Side-chain changes in an antibody Fv designed against a putative Se/S carrier protein

A site that mixes charged and nonpolar side chains with exposed backbone poses a problem of compensation: polar groups that give up water on binding need new partners, and those partners must fit without crowding. Here the site spans strands, loops and part of a helix in a putative Se/S carrier protein-like domain-containing protein from Oscillospiraceae. All structures are computed, and the effect of each change is inferred from the modelled interface rather than measured.

Target sequence: MKKTYIAMTSITYAYKAKTLFERNGIHCDVIRTPKNLGSGCGYSVAVRASSEQALALLDKHNIPHKSSYEI

Starting Fv: VH: DVQLQESGPGLVKPSQSLSLTCTVTGYSITSANWWNWIRQFPGNKLEWMGYISAGGSTYYNPSLKSRISITRDTSKNQFFLQLNSVTTEDTATYYCAILDQNRDYWGQGTLVTVSA VL: DIVLTQSPTIMSVSPGEKVTLTCSASSSVSSSDLYWYQQKPGSSPKVWIYSASKLASGVPARFSGSGSGTSYSLTISSMEAEDAASYFCLQDYSYPLTFGGGTKLELK

A model of the two together, with the target as the first chain:
Amino acid sequence: MKKTYIAMTSITYAYKAKTLFERNGIHCDVIRTPKNLGSGCGYSVAVRASSEQALALLDKHNIPHKSSYEI
Amino acid sequence: DVQLQESGPGLVKPSQSLSLTCTVTGYSITSANWWNWIRQFPGNKLEWMGYISAGGSTYYNPSLKSRISITRDTSKNQFFLQLNSVTTEDTATYYCAILDQNRDYWGQGTLVTVSA
Amino acid sequence: DIVLTQSPTIMSVSPGEKVTLTCSASSSVSSSDLYWYQQKPGSSPKVWIYSASKLASGVPARFSGSGSGTSYSLTISSMEAEDAASYFCLQDYSYPLTFGGGTKLELK
Repeated sequence: MKKTYIAMTSITYAYKAKTLFERNGIHCDVIRTPKNLGSGCGYSVAVRASSEQALALLDKHNIPHKSSYEI
Repeated sequence: DVQLQESGPGLVKPSQSLSLTCTVTGYSITSANWWNWIRQFPGNKLEWMGYISAGGSTYYNPSLKSRISITRDTSKNQFFLQLNSVTTEDTATYYCAILDQNRDYWGQGTLVTVSA
Repeated sequence: DIVLTQSPTIMSVSPGEKVTLTCSASSSVSSSDLYWYQQKPGSSPKVWIYSASKLASGVPARFSGSGSGTSYSLTISSMEAEDAASYFCLQDYSYPLTFGGGTKLELK
């Protein structure tokens, strides 16, 4: 399973994203954005899905987000 | 360097609960990753039991859903397995692990025997 | 659940022979989510091949992996004594994660 990290604009939107992913059967987690991967203050979602799938779902539901990367 | 080590009782009676601890050193369980419990039965069959995420979300194998609980103590950098209502079929070597594509980290494993 | 079937359960091979281990899936698995593990007695499993064909760190070049969809294989070009172990496939495409039943590879 691919793992995608998506920086979120707020903790509120991080938890909205988590709820959305779980409703769609996608495992996810809210973590603090690692300093070496972002601005160092904020929250990200770690998603067990491709970046294409994850971002498409957020965009469909109008959940704003920042940069993402897939591993 | 990341190390995981399982601990707990090696003998459990039927109908009781199995409780194991994974102690993690060299990496915080709240930083990233999914922290797994995996068991290996006599005859070498492996079963993924479930995991707890760095944020504390749990996901379980449906075959164990009503009996399994995975929890953690972030201050001790430990996560725990509880398996309720055990039978002799739960006799296995229990591993804690991170499954990270080309580089996994597994504990040494601990044998738990369920016997009257 | 995706069932991974490995057959035979035990395979005996002479030094220098080519070895092919197979893993069949009950439904299609993305090759990026197919893994092989090696396990020797008394030790935990070690990831050996990831993404169906990529060797984990420290794995000898005589090992290779291939396959797609429902059919995957691990090949050893020339059997060596240290290769005697149990080999398991794992899929992380669909939950729950599932392992194959394993093939014990013995030196003849």

Binder residues carry the prefix H: for the heavy chain or L: for the light chain, and target residues have no prefix. Numbering is sequential along each chain. Each trial is compared with the incumbent, the best design so far, and its changes are carried forward only if they improve on it.

In trial 1, predicted binding with H:Y59S worsens sharply. This CDR-H2 tyrosine rests against H27 and hydrogen-bonds to E22 and the C28 backbone. Serine is probably too short to do the same, although the variant yields no reliable bound structure to inspect.

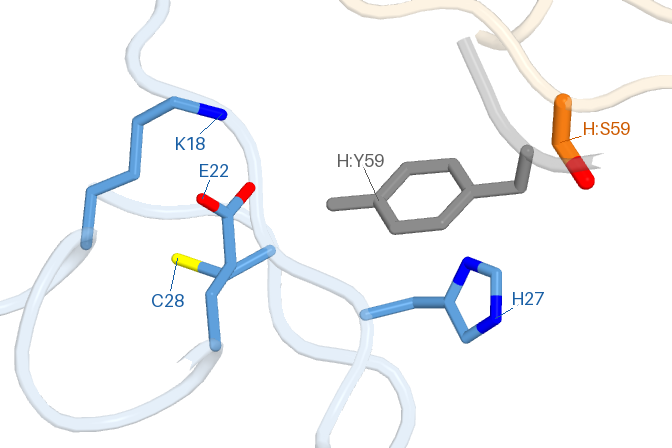
H:Y59S, with the old side chain in gray, the new one in orange, and target residues K18, E22, H27 and C28 in blue. Throughout, dashed lines are the polar contacts of just the one model drawn; some don't hold up in repeat predictions, and the text doesn't count them.

As for L:Y95G in trial 2, the Fv ends up binding worse in the prediction. The CDR-L3 tyrosine lies against M1, H27 and R48 and hydrogen-bonds to R48. The variant's placement is uncertain, but glycine offers neither a ring nor a hydroxyl to maintain these contacts.

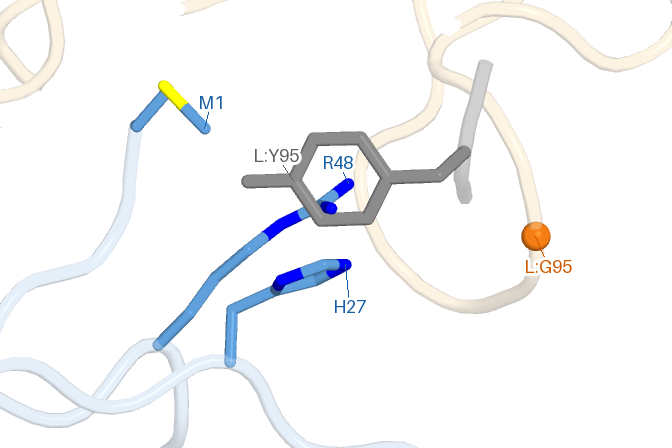
L:Y95G with target residues M1, H27 and R48.

Introduced into the incumbent in trial 3, H:Y51T + H:A54S produces a large loss in predicted binding. Both positions lie in CDR-H2, where H:Y51 packs against and hydrogen-bonds to H27 and R48, and the H:A54 backbone bonds to D29. Losing the ring is a plausible cause, but no dependable complex emerges and the two effects cannot be separated.

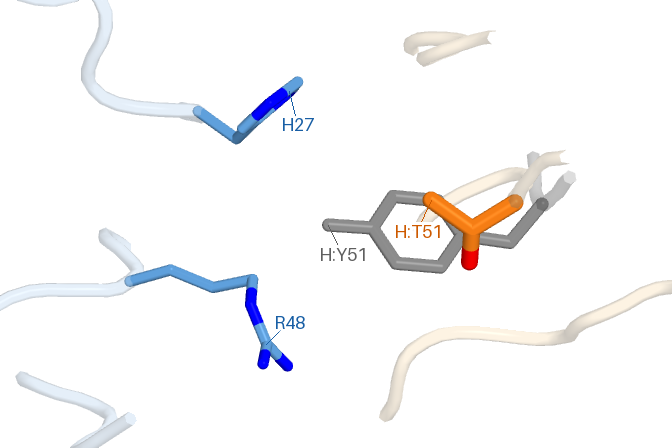
H:Y51T with target residues H27 and R48.

For the L:D33P variant of trial 4, binding is expected to deteriorate greatly. The CDR-L1 aspartate hydrogen-bonds to the M1 backbone. Proline removes the carboxylate and constrains the loop, either of which could explain why the Fv no longer finds a well-defined position.

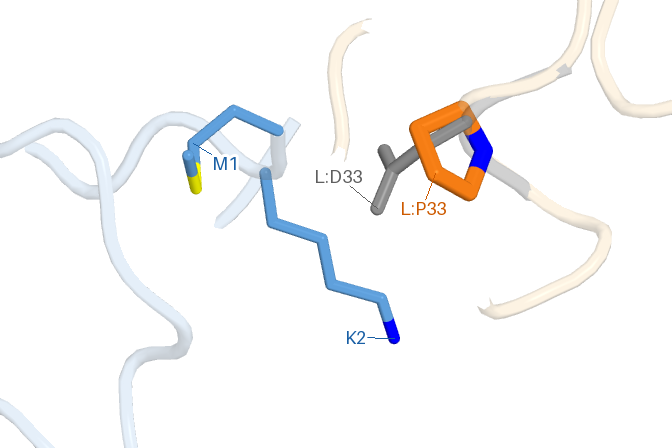
L:D33P laid onto the earlier design's pose, with target residues M1 and K2.

In trial 5, predicted binding with L:Y93L improves greatly. Tyrosine and leucine alike only graze M1 from this CDR-L3 position, so direct contact does not explain the gain. Elsewhere, L:Y35 acquires a hydrogen bond to the M1 backbone, while H:Y51 lets go of R48 and H:Y59 loses its bond to E22, suggesting that the interface settles differently. The variant becomes the incumbent.

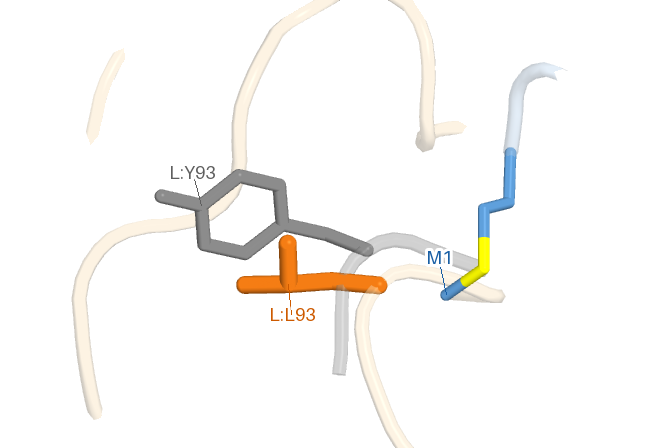
L:Y93L with target residue M1.

With H:Y59Q in trial 6, the Fv ends up with far weaker computed binding and no clear docking geometry. In the incumbent, the tyrosine simply leans on H27. Glutamine is longer than serine and can form hydrogen bonds, yet neither serves as a replacement, which points to the aromatic ring as the useful feature.

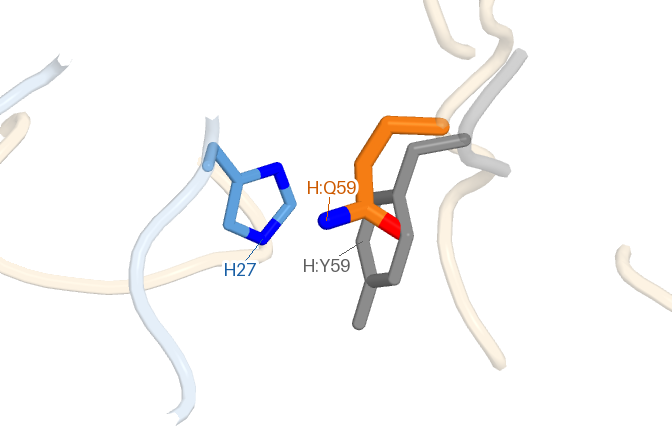
H:Y59Q laid onto the earlier design's pose, with target residue H27.

Trial 7 introduces H:N33W + H:G55V, which produces a large predicted loss in binding. H:N33 in CDR-H1 hydrogen-bonds to K3, and the backbone of H:G55 in CDR-H2 bonds to D29. Tryptophan may displace a polar contact, or valine may strain a turn suited to glycine. With both changed and no trustworthy structure, the cause remains open.

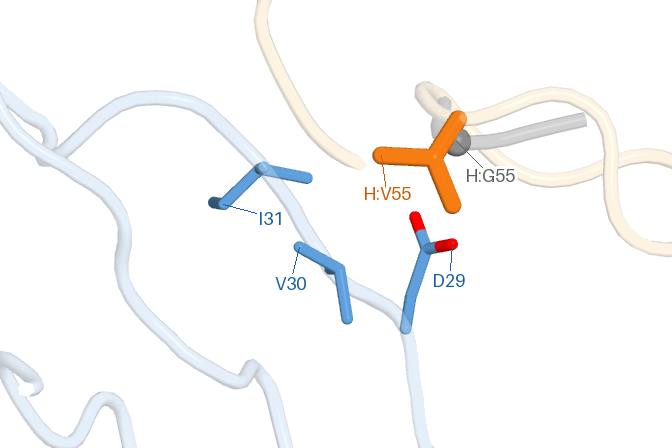
H:G55V laid onto the earlier design's pose, with target residues D29, V30 and I31.

For H:Q101F in trial 8, modelled binding deteriorates markedly. This CDR-H3 glutamine hydrogen-bonds to the backbone at both ends of the target chain, M1 and I71. A phenyl ring cannot satisfy those polar groups, which may be why the variant cannot be placed reliably.

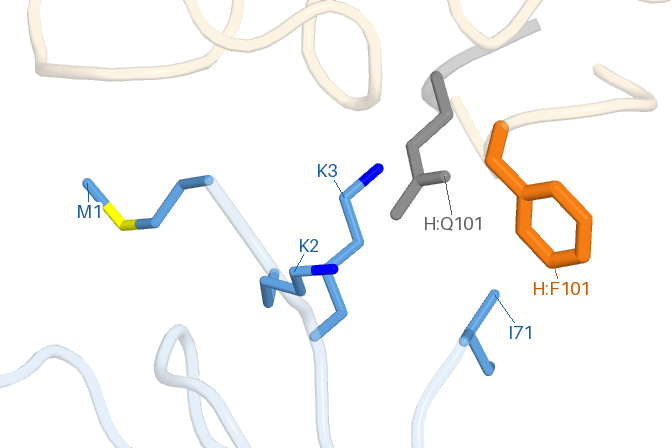
H:Q101F with target residues M1, K2, K3 and I71.

In trial 9, predicted binding with H:Y51L worsens steeply, and the bound arrangement becomes uncertain. The incumbent's tyrosine both presses against H27 and hydrogen-bonds to it. Leucine keeps nonpolar bulk but lacks the flat ring and hydroxyl, so hydrophobicity alone appears insufficient.

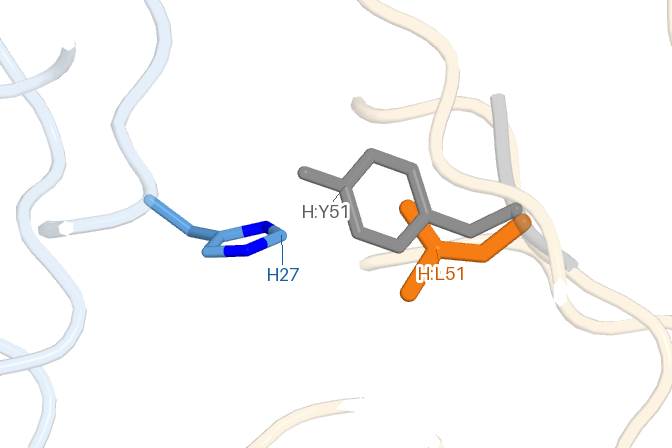
H:Y51L laid onto the earlier design's pose, with target residue H27.

As for H:Q101D + L:S32D in trial 10, the Fv is predicted to bind far better. H:D101 keeps the hydrogen bond to the M1 backbone, gives up I71 and packs against M1. In CDR-L1, L:S32D exchanges a glancing contact with M1 for one with K2. H:L99 gains packing against M1 and a backbone hydrogen bond to K3, while L:D33 and L:D92 lose their bonds to the M1 backbone. Added negative charge plausibly suits the amino terminus and its neighboring lysines, though this trial cannot divide the credit. Both changes enter the incumbent.

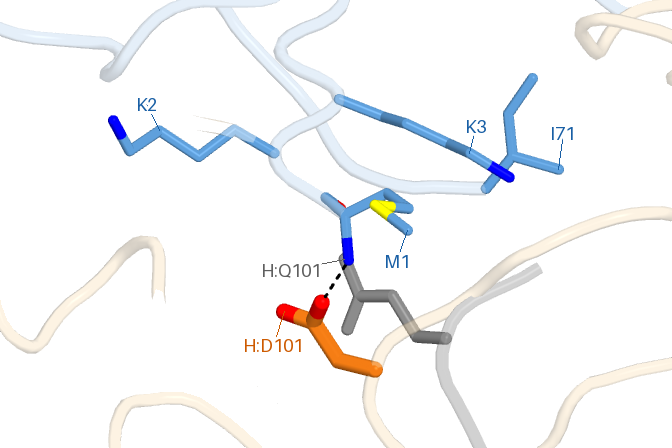
H:Q101D with target residues M1, K2, K3 and I71.

Introduced in trial 11, H:G55W + L:D92Q produces a large loss in computed binding. Tryptophan adds bulk where the glycine backbone meets D29. Glutamine removes the charge of L:D92, a CDR-L3 residue that forms a salt bridge with R48 and sits against M1. Either could be responsible, and the variant's structure is too uncertain to distinguish them.

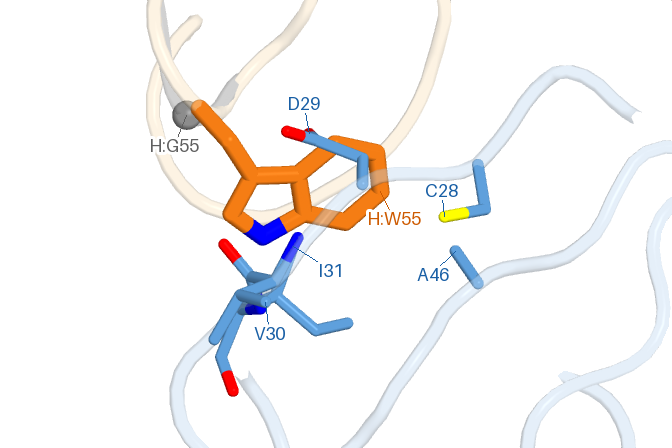
H:G55W laid onto the earlier design's pose, with target residues C28, D29, V30, I31 and A46.

For the H:A54G + L:L90N variant of trial 12, binding is predicted to deteriorate severely, with no settled orientation on the target. Glycine may loosen the backbone that bonds to D29. L:L90 in CDR-L3 makes only marginal contact with M1, so any harm from asparagine may arise within the Fv. Neither effect is isolated.

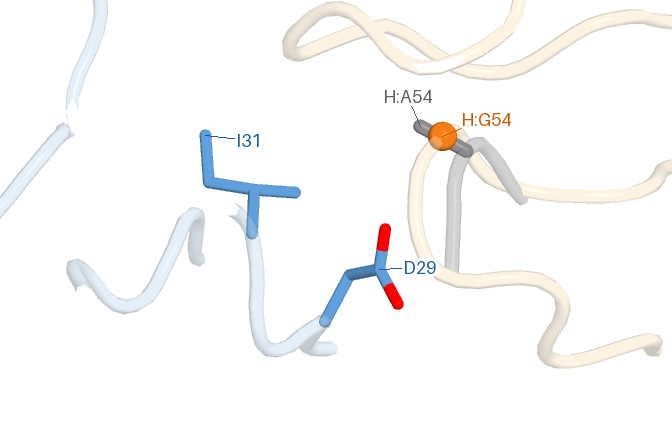
H:A54G with target residues D29 and I31.

In trial 13, modelled binding with L:D92F + L:L97T worsens greatly, and no convincing complex forms. Phenylalanine cannot replace the salt bridge from L:D92 to R48, whereas L:L97, also in CDR-L3, merely brushes M1. The lost charge is the more obvious suspect, but threonine may contribute.

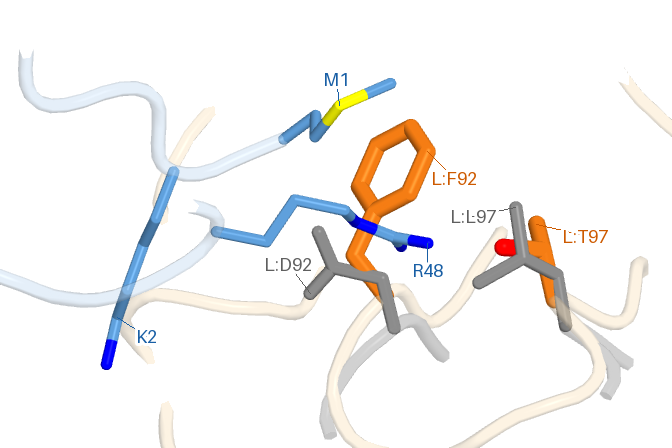
L:D92F + L:L97T with target residues M1, K2 and R48.

With H:A54L in trial 14, the Fv ends up binding far worse in the prediction. Leucine reaches I31 and A46, but the backbone hydrogen bond to D29 disappears, as does the packing of H:W34 and H:S53 against D29. New contacts form from H:A32 to I71, H:Y51 to R48 and H:S57 to D29. The original fit around D29 appears to be worth more than these additions.

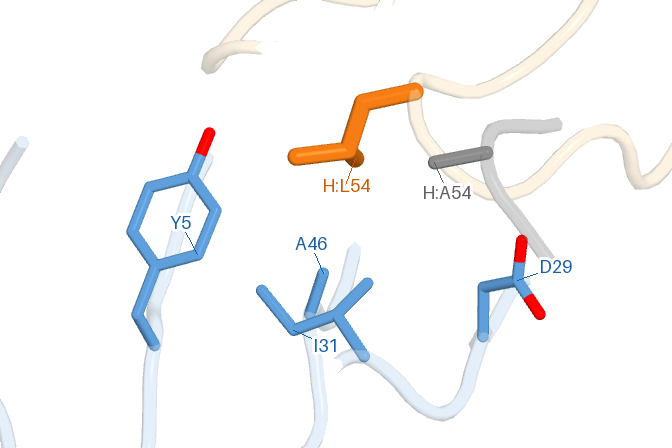
H:A54L with target residues Y5, D29, I31 and A46.

Introduced into the incumbent in trial 15, L:L97I produces essentially no net change in predicted binding. Leucine scarcely reaches M1, and isoleucine has no persistent target contact. Exchanging similar side chains at so marginal a contact seems to matter little, and the incumbent keeps leucine.

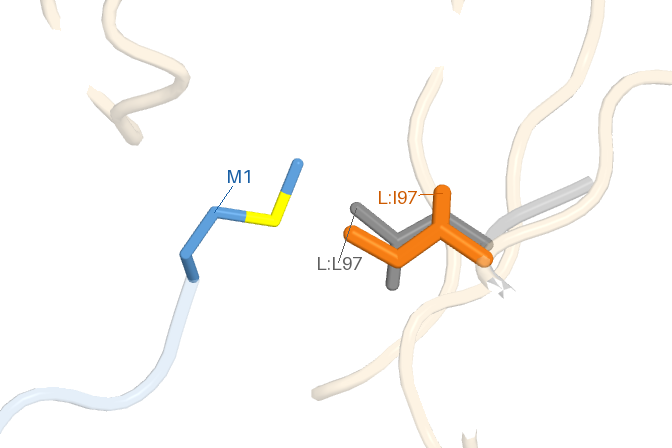
L:L97I with target residue M1.

For H:D101Q in trial 16, binding is expected to deteriorate sharply. The restored glutamine hydrogen-bonds to the backbone of I71 instead of M1, and H:L99 loses its contacts with M1 and K3. New bonds from L:D32 and L:D92 to the M1 backbone, and packing of L:Y95 against R48, do not compensate. Because L:D32 stays in place, this reversal isolates H:D101 as an important contributor, and the aspartate is retained.

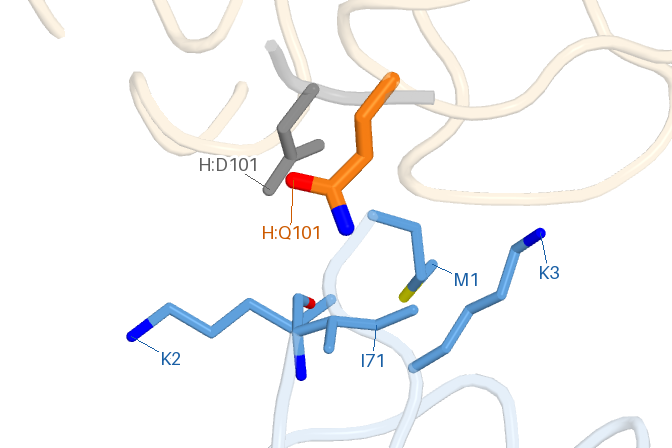
H:D101Q with target residues M1, K2, K3 and I71.

In trial 17, predicted binding with H:N33D improves. The hydrogen bond to K3 becomes a salt bridge, although H:D101 no longer packs against M1. Aspartate has nearly the shape of asparagine, so it probably adds attraction to the lysine without demanding more room. The variant becomes the incumbent.

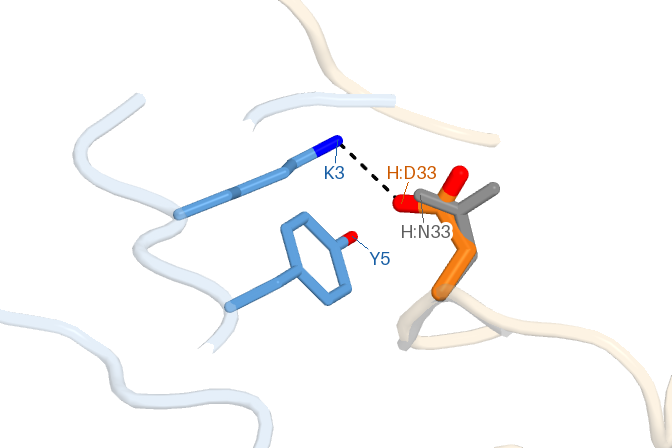
H:N33D with target residues K3 and Y5.

As for L:D92W in trial 18, the Fv ends up with much weaker computed binding. Tryptophan lies against M1 and R48, but the salt bridge to R48 is gone. So are the bridge from L:D33 to K2 and the packing of H:L99 against M1. This single change agrees with the paired trials involving glutamine and phenylalanine, and suggests that the position needs a compact acid.

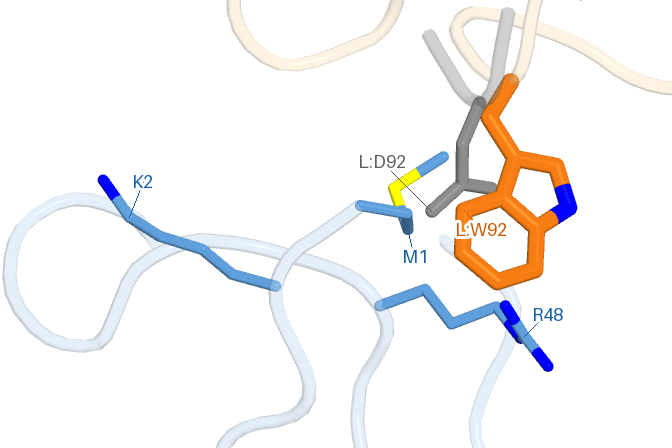
L:D92W with target residues M1, K2 and R48.

The best design overall is that of trial 17, which carries H:N33D + H:Q101D + L:S32D + L:Y93L. It is predicted to bind far better than the starting Fv, and its interface is modelled with confidence.

Final Fv: VH: DVQLQESGPGLVKPSQSLSLTCTVTGYSITSADWWNWIRQFPGNKLEWMGYISAGGSTYYNPSLKSRISITRDTSKNQFFLQLNSVTTEDTATYYCAILDDNRDYWGQGTLVTVSA VL: DIVLTQSPTIMSVSPGEKVTLTCSASSSVSSDDLYWYQQKPGSSPKVWIYSASKLASGVPARFSGSGSGTSYSLTISSMEAEDAASYFCLQDLSYPLTFGGGTKLELK

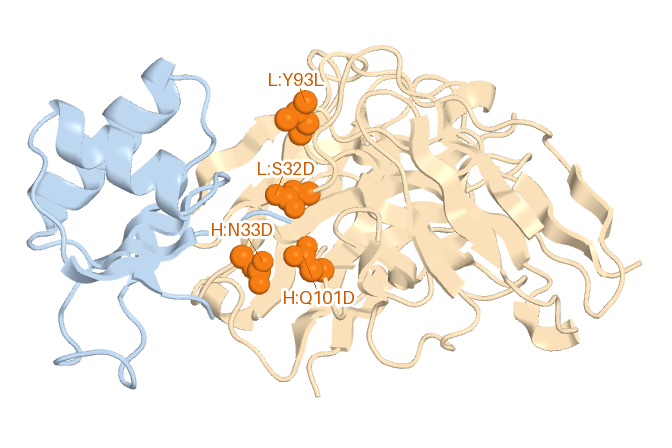
The whole final complex, with the target in pale blue, the binder in pale orange and the side chains that differ from the start as orange spheres.

The predictions favor a binder that meets the target's amino-terminal segment and R48 with short acidic side chains. H:D33 and H:D100 pair with K3, L:D33 with K2 and L:D92 with R48, while H:D101 hydrogen-bonds to the M1 backbone. Support is most direct for H:D33, H:D101 and L:D92, whereas the separate value of L:D32 is unknown. Leucine is favored over tyrosine at L:93, apparently for indirect reasons.

Around H27, the predictions favor tyrosines at H:51, H:59 and L:95. Beside D29, they favor keeping the small residues H:A54 and H:G55, whose backbones make the hydrogen bonds, although the evidence for glycine comes only from paired changes. H:W34, H:S53, H:S57, H:L99 and L:Y35 also contact the target but, like H:D100, are untested. The changes to avoid are removing the rings around H27, adding bulk beside D29, placing proline at L:33, and replacing the acids at H:101 or L:92 with neutral or aromatic side chains, even when the replacement makes new contacts.